The target is a bacterial HNH nuclease domain-containing protein, and the site is a patch where one of its helices lies beside a loop. The binder is a helical minibinder of 90 residues. All structures and outcomes here come from computational prediction, and binding has not been measured.

Target sequence: MSNDRVTAEQRRLVIERAKGCCEYCVSQMDFATQSFSVEHILPRAKGGSSDLENLALACQGCNNHKFIKMEGLDPLTEQTVSLFHPRTQRWRNHFAWNDDYTIVIGTTPTGRATVNELYLNRAGVINLRRVLFASGEHPPSETLPKRDE

Starting binder sequence: MKKISVELLLNFAEAIKDLFDEEEKEIVKEIMEKDDGELTPEELAKLQKVLDKALKKAEKAGKPNEDQTKKLNKVFEKLVEKFEKEEKEQ

Predicted starting complex, target first:
């Protein structure tokens, strides 16, 4: 019973863990006009549990585009690869920002497939990234390269 | 060709357009379709009024909440400051 639905407590924990950001496109729910979803990384239809290790915070756009997908086409290599997994992978290992922080660039096969499949650079998110960067609210520091490495 | 600050203000309005009613959408659309690349003081005042009204209505309806409204207003204030600075520095 406890793993049939995402509970209110699980939603709160997922939001807190994600620091209010979509774990794919990095959109911030504080500046969103549409609700964010707690999505199952492995869909329930494919046997996914509601354990926190299978949950991610996603904006409406990323949730809709991902749907039940676990793989996508890397347009550079033309191979089908696994999509980015927010619980087992680090965002900065698969993605980077362009020079003005408006475009997410995939830096690995998984990163490129995820940008392509989830439309991480759709016009709505680019517009908001530009505005938030100019106002000092974007990007989140976790998405920047770390100097201690 | 629009100034960077004008582009930012219009990008912001577009980003939160889901908060607008039909009258507000039309005002913003009219400003965006103007082919002169400028934002007059009167147009800025209209845009500011539309944004303020839309955010107040959304707060009463429970979206965005009060904290989000404050954050969106601060973003808007910073964009207006950029516009005013560019006007003085032309």
């Amino acid at each position: 019973m406890s793993n049939d639905r995402v509970t209110a407590e699980q939603r709160r924990l997922v939001i807190e863990r994600a620091k209010g950001c979509c774990e794919y496109c990095v959109s911030q729910m504080d500046f969103a006009t549409q609700s964010f979803s707690v999505e199952h990384i492995l869909p329930r239809a494919k046997g996914g549990s509601s354990d926190l290790e299978n949950l991610a915070l996603a904006c409406q756009g990323c949730n809709n585009h991902k749907f039940i997908k676990m793989e996508g086409l890397d347009p550079l290599t033309e191979q089908t690869v696994s999509l980015f997994h927010p619980r087992t992978q680090r965002w900065r290992n698969h993605f980077a920002w362009n020079d003005d922080y408006t475009i997410v660039i995939g830096t690995t096969p998984t990163g490129r497939a995820t940008v392509n499949e989830l439309y991480l650079n759709r016009a709505g998110v680019i517009n908001l990234r530009r505005v938030l960067f100019a106002s000092g609210e974007h990007p989140p520091s976790e998405t920047l390269p770390k100097r201690d490495e | 060709m629009k100034k960077i600050s004008v582009e930012l203000l219009l990008n912001f309005a577009e980003a939160i357009k889901d908060l607008f009613d039909e009258e507000e959408k039309e005002i913003v659309k009219e400003i965006m379709e103007k082919d002169d690349g400028e934002l007059t003081p009167e147009e800025l005042a209209k845009l500011q009024k539309v944004l303020d009204k839309a955010l107040k209505k959304a707060e009463k309806a429970g979206k965005p909440n009060e904290d989000q409204t404050k954050k969106l207003n601060k973003v808007f204030e910073k964009l207006v400051e950029k516009f005013e600075k560019e006007e003085k520095e032309q």

The target's helix presents N127, L128, R130, V131, L132, A134 and S135, with E137 just beyond it, and the loop runs from M29 to Q34. The starting binder, which is the initial working design, meets this surface with helices 1 and 4. All substitutions are in the binder.

Round 1 combines L8A, F12Y, D18S and K82Q. Originally, L8 rests on target R130 and A134, F12 covers V131, D18 hydrogen bonds to T33 and Q34, and K82 bonds to the A134 backbone. The variant ranks far lower, with no reliable placement on the target. Lost nonpolar packing and altered hydrogen bonds are both plausible causes, but the four changes cannot be separated.

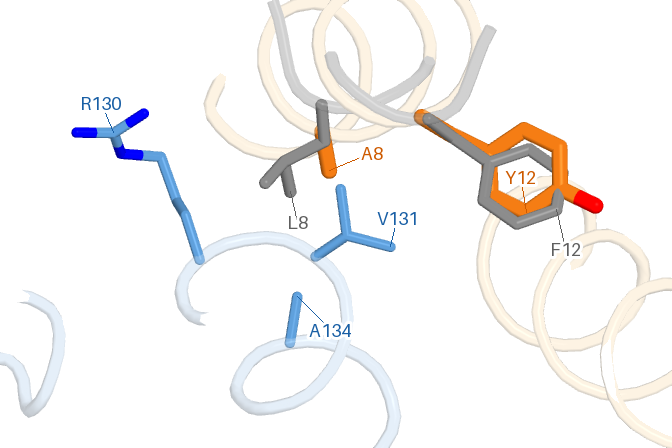
L8A and F12Y near target R130, V131 and A134, with old side chains gray, new ones orange and target residues blue. In every panel, a dashed line is a polar contact in that particular model; the discussion ignores those that don't recur across predictions.

Round 2 tests V75M in helix 4, where the valine sits against target F31. This ranks lower. The methionine keeps F31 and also reaches V131 and S135, but binder K78 loses its packing and backbone hydrogen bond at S135. The longer side chain probably crowds out a useful neighbor.

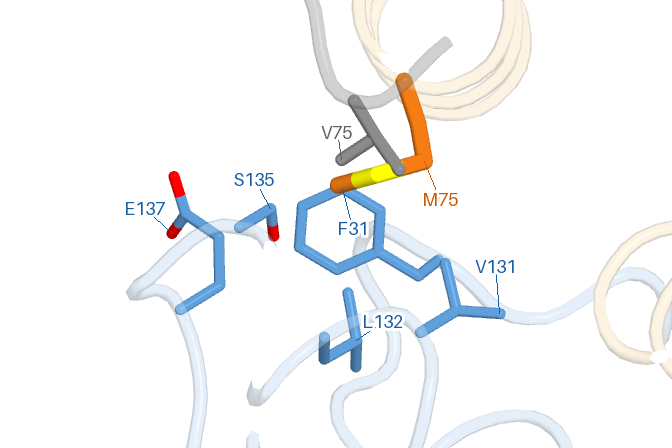
V75M with target F31, V131, L132, S135 and E137.

Round 3 makes K78E, replacing the lysine that lies against target S135 and bonds to its backbone. The design ranks far lower and has no dependable binding mode. Glutamate cannot donate that hydrogen bond, and its charge is likely unwelcome near target E137 and the exposed carbonyls at the helix end.

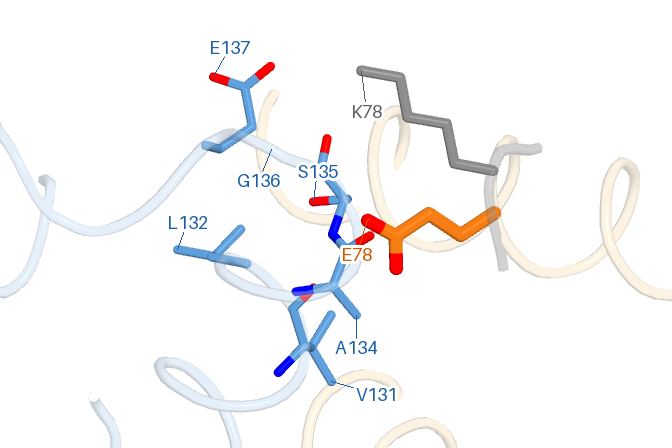
K78E, overlaid on the earlier design's pose, near target A134, S135, G136 and E137.

Round 4 introduces E7L, E59L, K63R and F83Y, all at positions without a persistent target contact. It ranks far lower, and the complex becomes uncertain. The contacts offer no explanation, although an effect on the binder's own fold is possible.

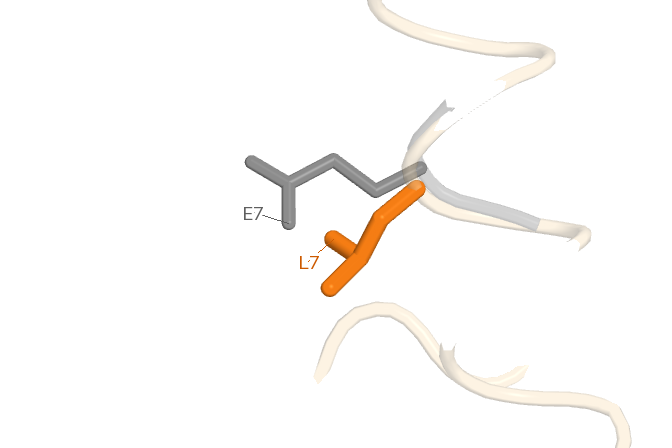
E7L, with no target residue close enough to be drawn.

Round 5 brings together L8Q, L19M, K63I and K71E. L8 packs against target R130 and A134, L19 against T33, and K71 against D30 and F31, forming a salt bridge with D30. K63 has no lasting contact. The result ranks far lower, with no well-defined pose. Repulsion between the new glutamate and D30 is one likely contributor, and a polar residue at position 8 is another.

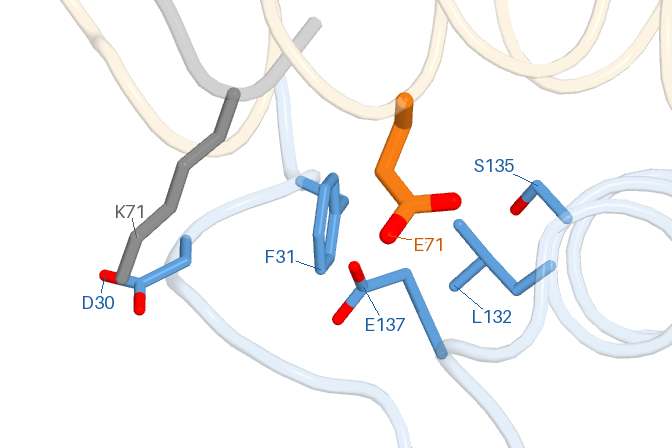
K71E, overlaid on the earlier design's pose, near target D30 and F31.

Round 6 makes N11A, D67K, Q68N and N73Q. Beforehand, N11 touches target N127 and hydrogen bonds to R130, while D67 lies near the like charge of D30. Q68 packs against D30 and bonds to the M29 and A32 backbone, and N73 has no steady partner. The variant ranks higher and becomes the working design. K67 forms a salt bridge with D30, N68 preserves the glutamine's contacts, A11 keeps only N127, and Q73 stays off the target. Turning repulsion into attraction is the likeliest benefit, though no variant isolates it.

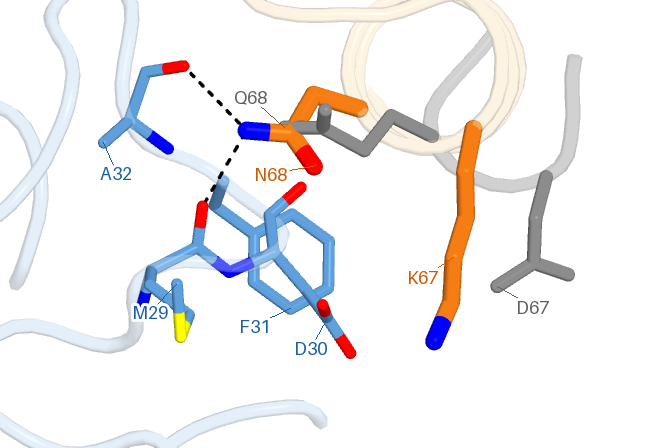
Q68N and D67K beside target M29, D30, F31 and A32.

Round 7 tests A15K in helix 1, where the alanine faces target L128. It ranks far lower. The lysine still touches L128, while binder E14 loses a contact with N127. A long, charged side chain probably fits poorly in this close, nonpolar spot.

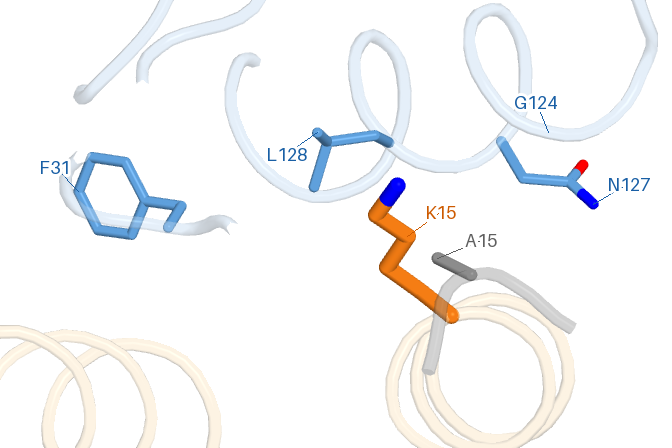
A15K among target F31, G124, N127 and L128.

Round 8 makes K63R alone, at a loop position with no regular target contact. The ranking is essentially unchanged, and the lysine is kept. Arginine finds no partner either, though binder D18 gains packing against target Q34. This suggests that K63R was not the main problem in round 4.

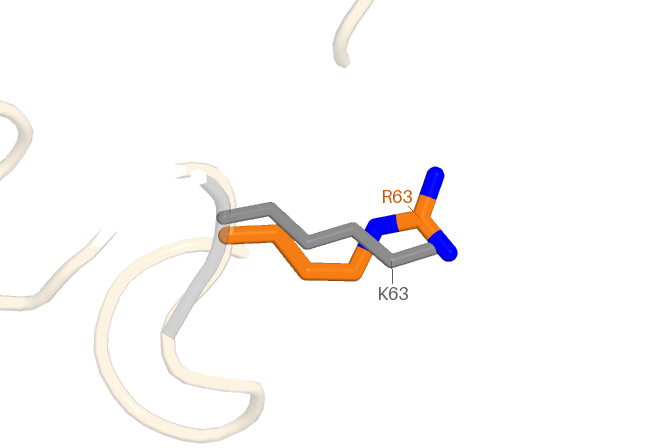
K63R, with no target residue within drawing range.

Round 9 combines E14K, I16Y, P64K and K78E. In the working design, E14 touches target N127, I16 touches T33, P64 lies on T33 and Q34, and K78 bonds to the S135 backbone. The combination ranks lower. K14 retains N127, and Y16 adds L128 packing and a bond to the F31 backbone, but K64 leaves the target and E78 only grazes S135. The binder also loses the K67 salt bridge and the hydrogen bonds from D18 to Q34 and N68 to A32. Round 3 makes K78E a suspect, although the drop here is smaller and other changes may contribute.

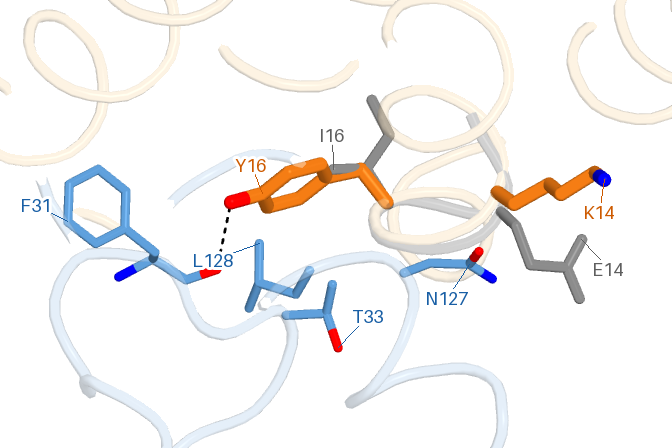
I16Y and E14K with target F31, T33, N127 and L128.

Round 10 tries A11V, where the alanine contacts target N127. The variant ranks lower. Valine adds contact with V131, while binder E14 loses N127. Its branched side chain may be awkward here, and it favors a helix less than alanine does.

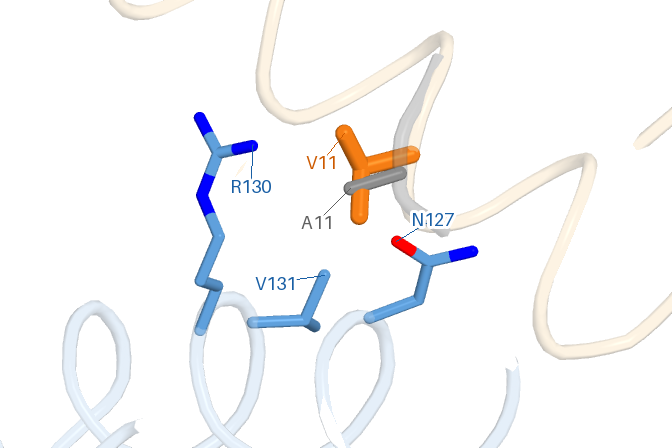
A11V beside target N127, R130 and V131.

Round 11 makes P64I in the loop before helix 4, where the proline rests on target T33 and Q34. This ranks higher and is carried forward as the working design. Isoleucine touches only T33, but K67 now packs against target D30, N68 adds a bond to the D30 backbone, and V75 reaches S135. Removing the rigid proline may let helix 4 settle more closely. Binder E14 again loses N127, so that contact appears dispensable.

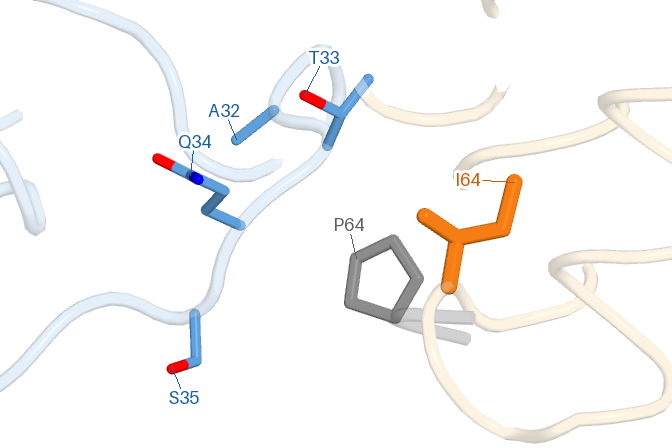
P64I near target A32, T33, Q34 and S35.

Round 12 changes helix 4 with K67H, N68E, K71Y and K78R. K67 and K71 form salt bridges with target D30, N68 bonds to the M29, D30 and A32 backbone, and K78 bonds to that of S135. The design ranks far lower and cannot be placed with confidence. Replacing two positive charges near D30 while adding a negative one probably undermines the fit, though individual effects are unresolved.

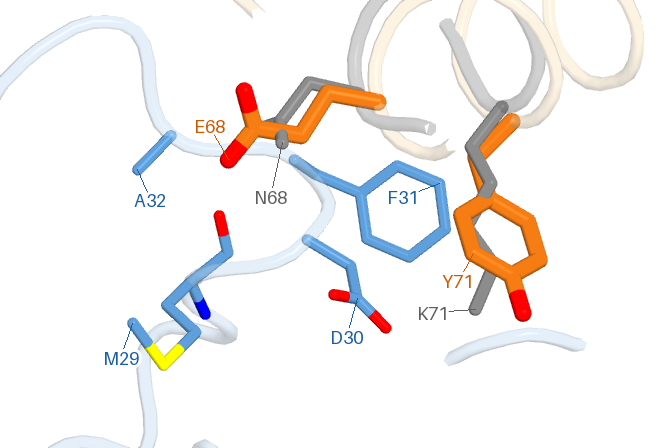
K71Y and N68E with target M29, D30, F31 and A32.

Round 13 introduces V6K, E7K, D18E and I64K. V6 and E7 have no steady target contacts, whereas D18 hydrogen bonds to target T33 and I64 packs against it. The variant ranks far lower. None of the new lysines engages the target, and E18 merely brushes T33 and Q34. Binder K67 loses D30 entirely and N68 loses its bond to the D30 backbone, while K78 gains a salt bridge with E137. As in round 9, lysine at 64 accompanies a loosened hold on the target loop, but other substitutions are again present.

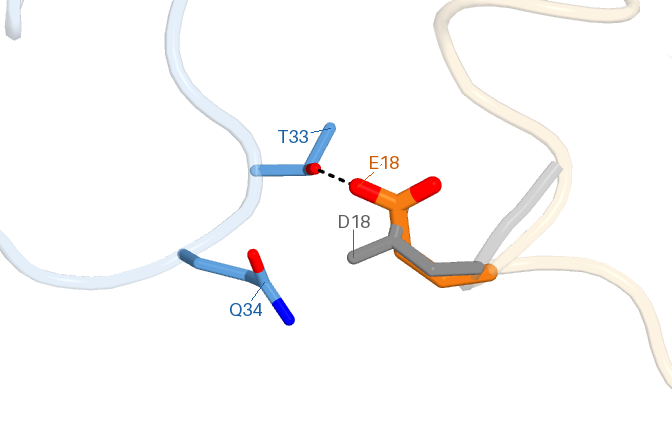
D18E beside target T33 and Q34.

Round 14 revisits K63R, with the lysine now just skimming target T33. The ranking holds about level, and the change is not adopted. Arginine makes the same marginal contact, consistent with a peripheral position, while binder K82 loses its bond to the A134 backbone.

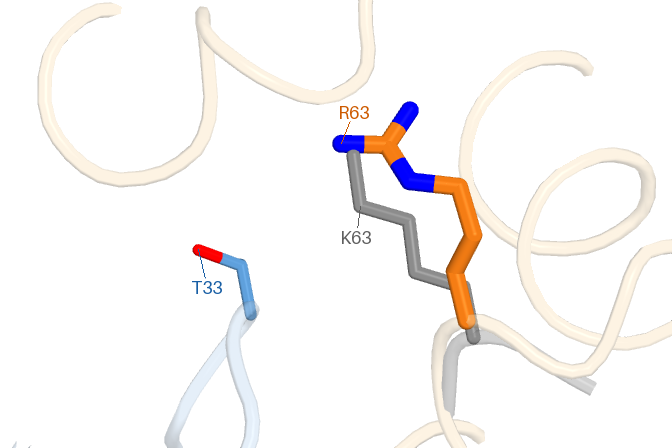
K63R near target T33.

Round 15 combines F12A, I16R, N68Y and K71I. F12 covers target V131, I16 touches T33, N68 bonds to the loop backbone, and K71 pairs with D30 while lying on F31. It ranks far lower, with no trustworthy pose. Together, the substitutions probably weaken the hold on both the target's helix and its loop.

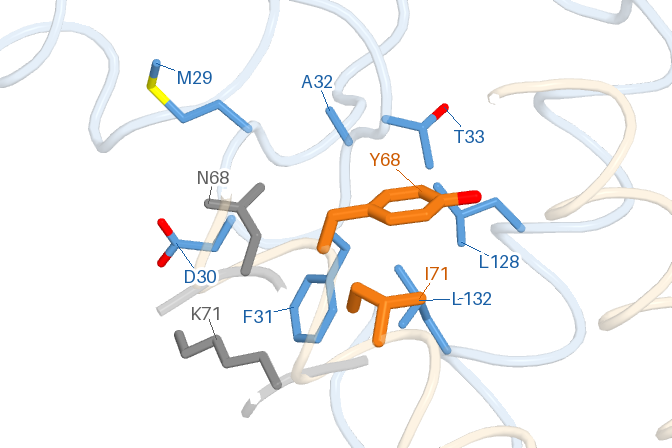
K71I and N68Y, overlaid on the earlier design's pose, near target M29, D30, F31 and A32.

Round 16 makes T40S at a loop position away from the interface. It ranks about the same and is not retained. Serine likewise has no target partner, so the lost methyl group seems unimportant.

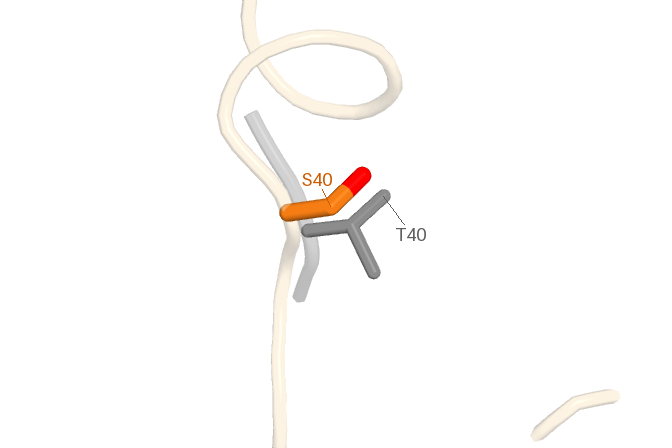
T40S, with no target residue near enough to be shown.

Round 17 tests L10F, at a helix 1 position with no consistent target contact. The ranking hardly moves, and leucine stays. The ring does not engage the target, presumably because it points elsewhere.

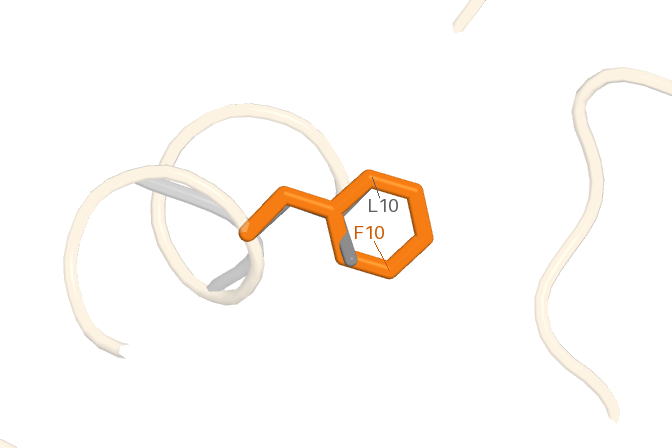
L10F, with no target residue close enough to appear.

Round 18 makes F20L in the loop after helix 1, where the phenylalanine has no stable target contact. The design ranks comparably, and the working design stands. Leucine also stays off the target and appears to be a tolerated nonpolar replacement.

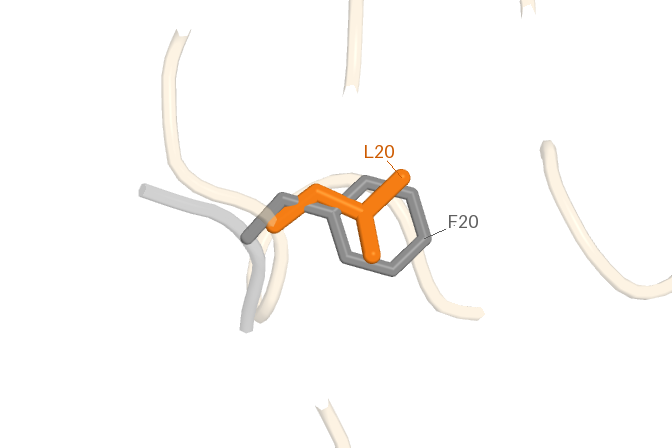
F20L, with no target residue in drawing range.

The best design is the one from round 11, carrying N11A, P64I, D67K, Q68N and N73Q. It ranks far higher than the start, and its interface is predicted with confidence.

Final binder sequence: MKKISVELLLAFAEAIKDLFDEEEKEIVKEIMEKDDGELTPEELAKLQKVLDKALKKAEKAGKINEKNTKKLQKVFEKLVEKFEKEEKEQ

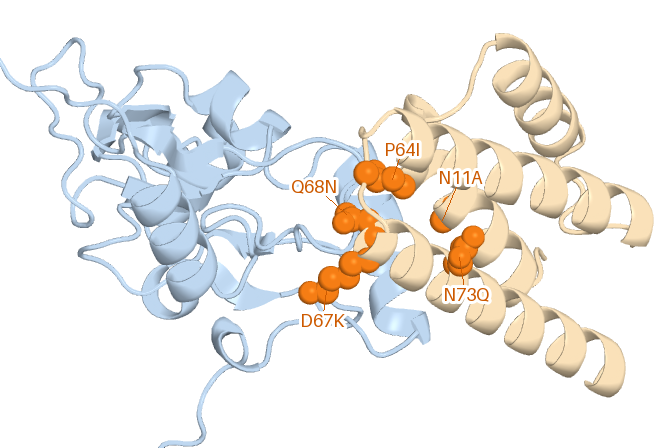
The final complex, with the target pale blue, the binder pale orange and side chains that differ from the start as orange spheres.

At the target's loop, the predictions favor lysines at binder positions 67 and 71 to pair with D30, and an amide such as N68 to bond to the backbone. They favor isoleucine over proline at 64, which joins binder I16, L19 and the hydrogen-bonding D18 around target T33. Binder L72 and a compact V75 cover target F31.

Along the target's helix, the modelled interface rests on nonpolar L8, F12 and L79 of the binder around V131, and on small alanines at 11 and 15 facing N127 and L128. Binder K78 and K82 donate hydrogen bonds to the backbone at the helix end. Several of these preferences rest on contacts or grouped substitutions alone. Single substitutions argue most clearly against glutamate at 78, lysine at 15, valine at 11 and methionine at 75, and grouped ones suggest avoiding acidic residues near target D30.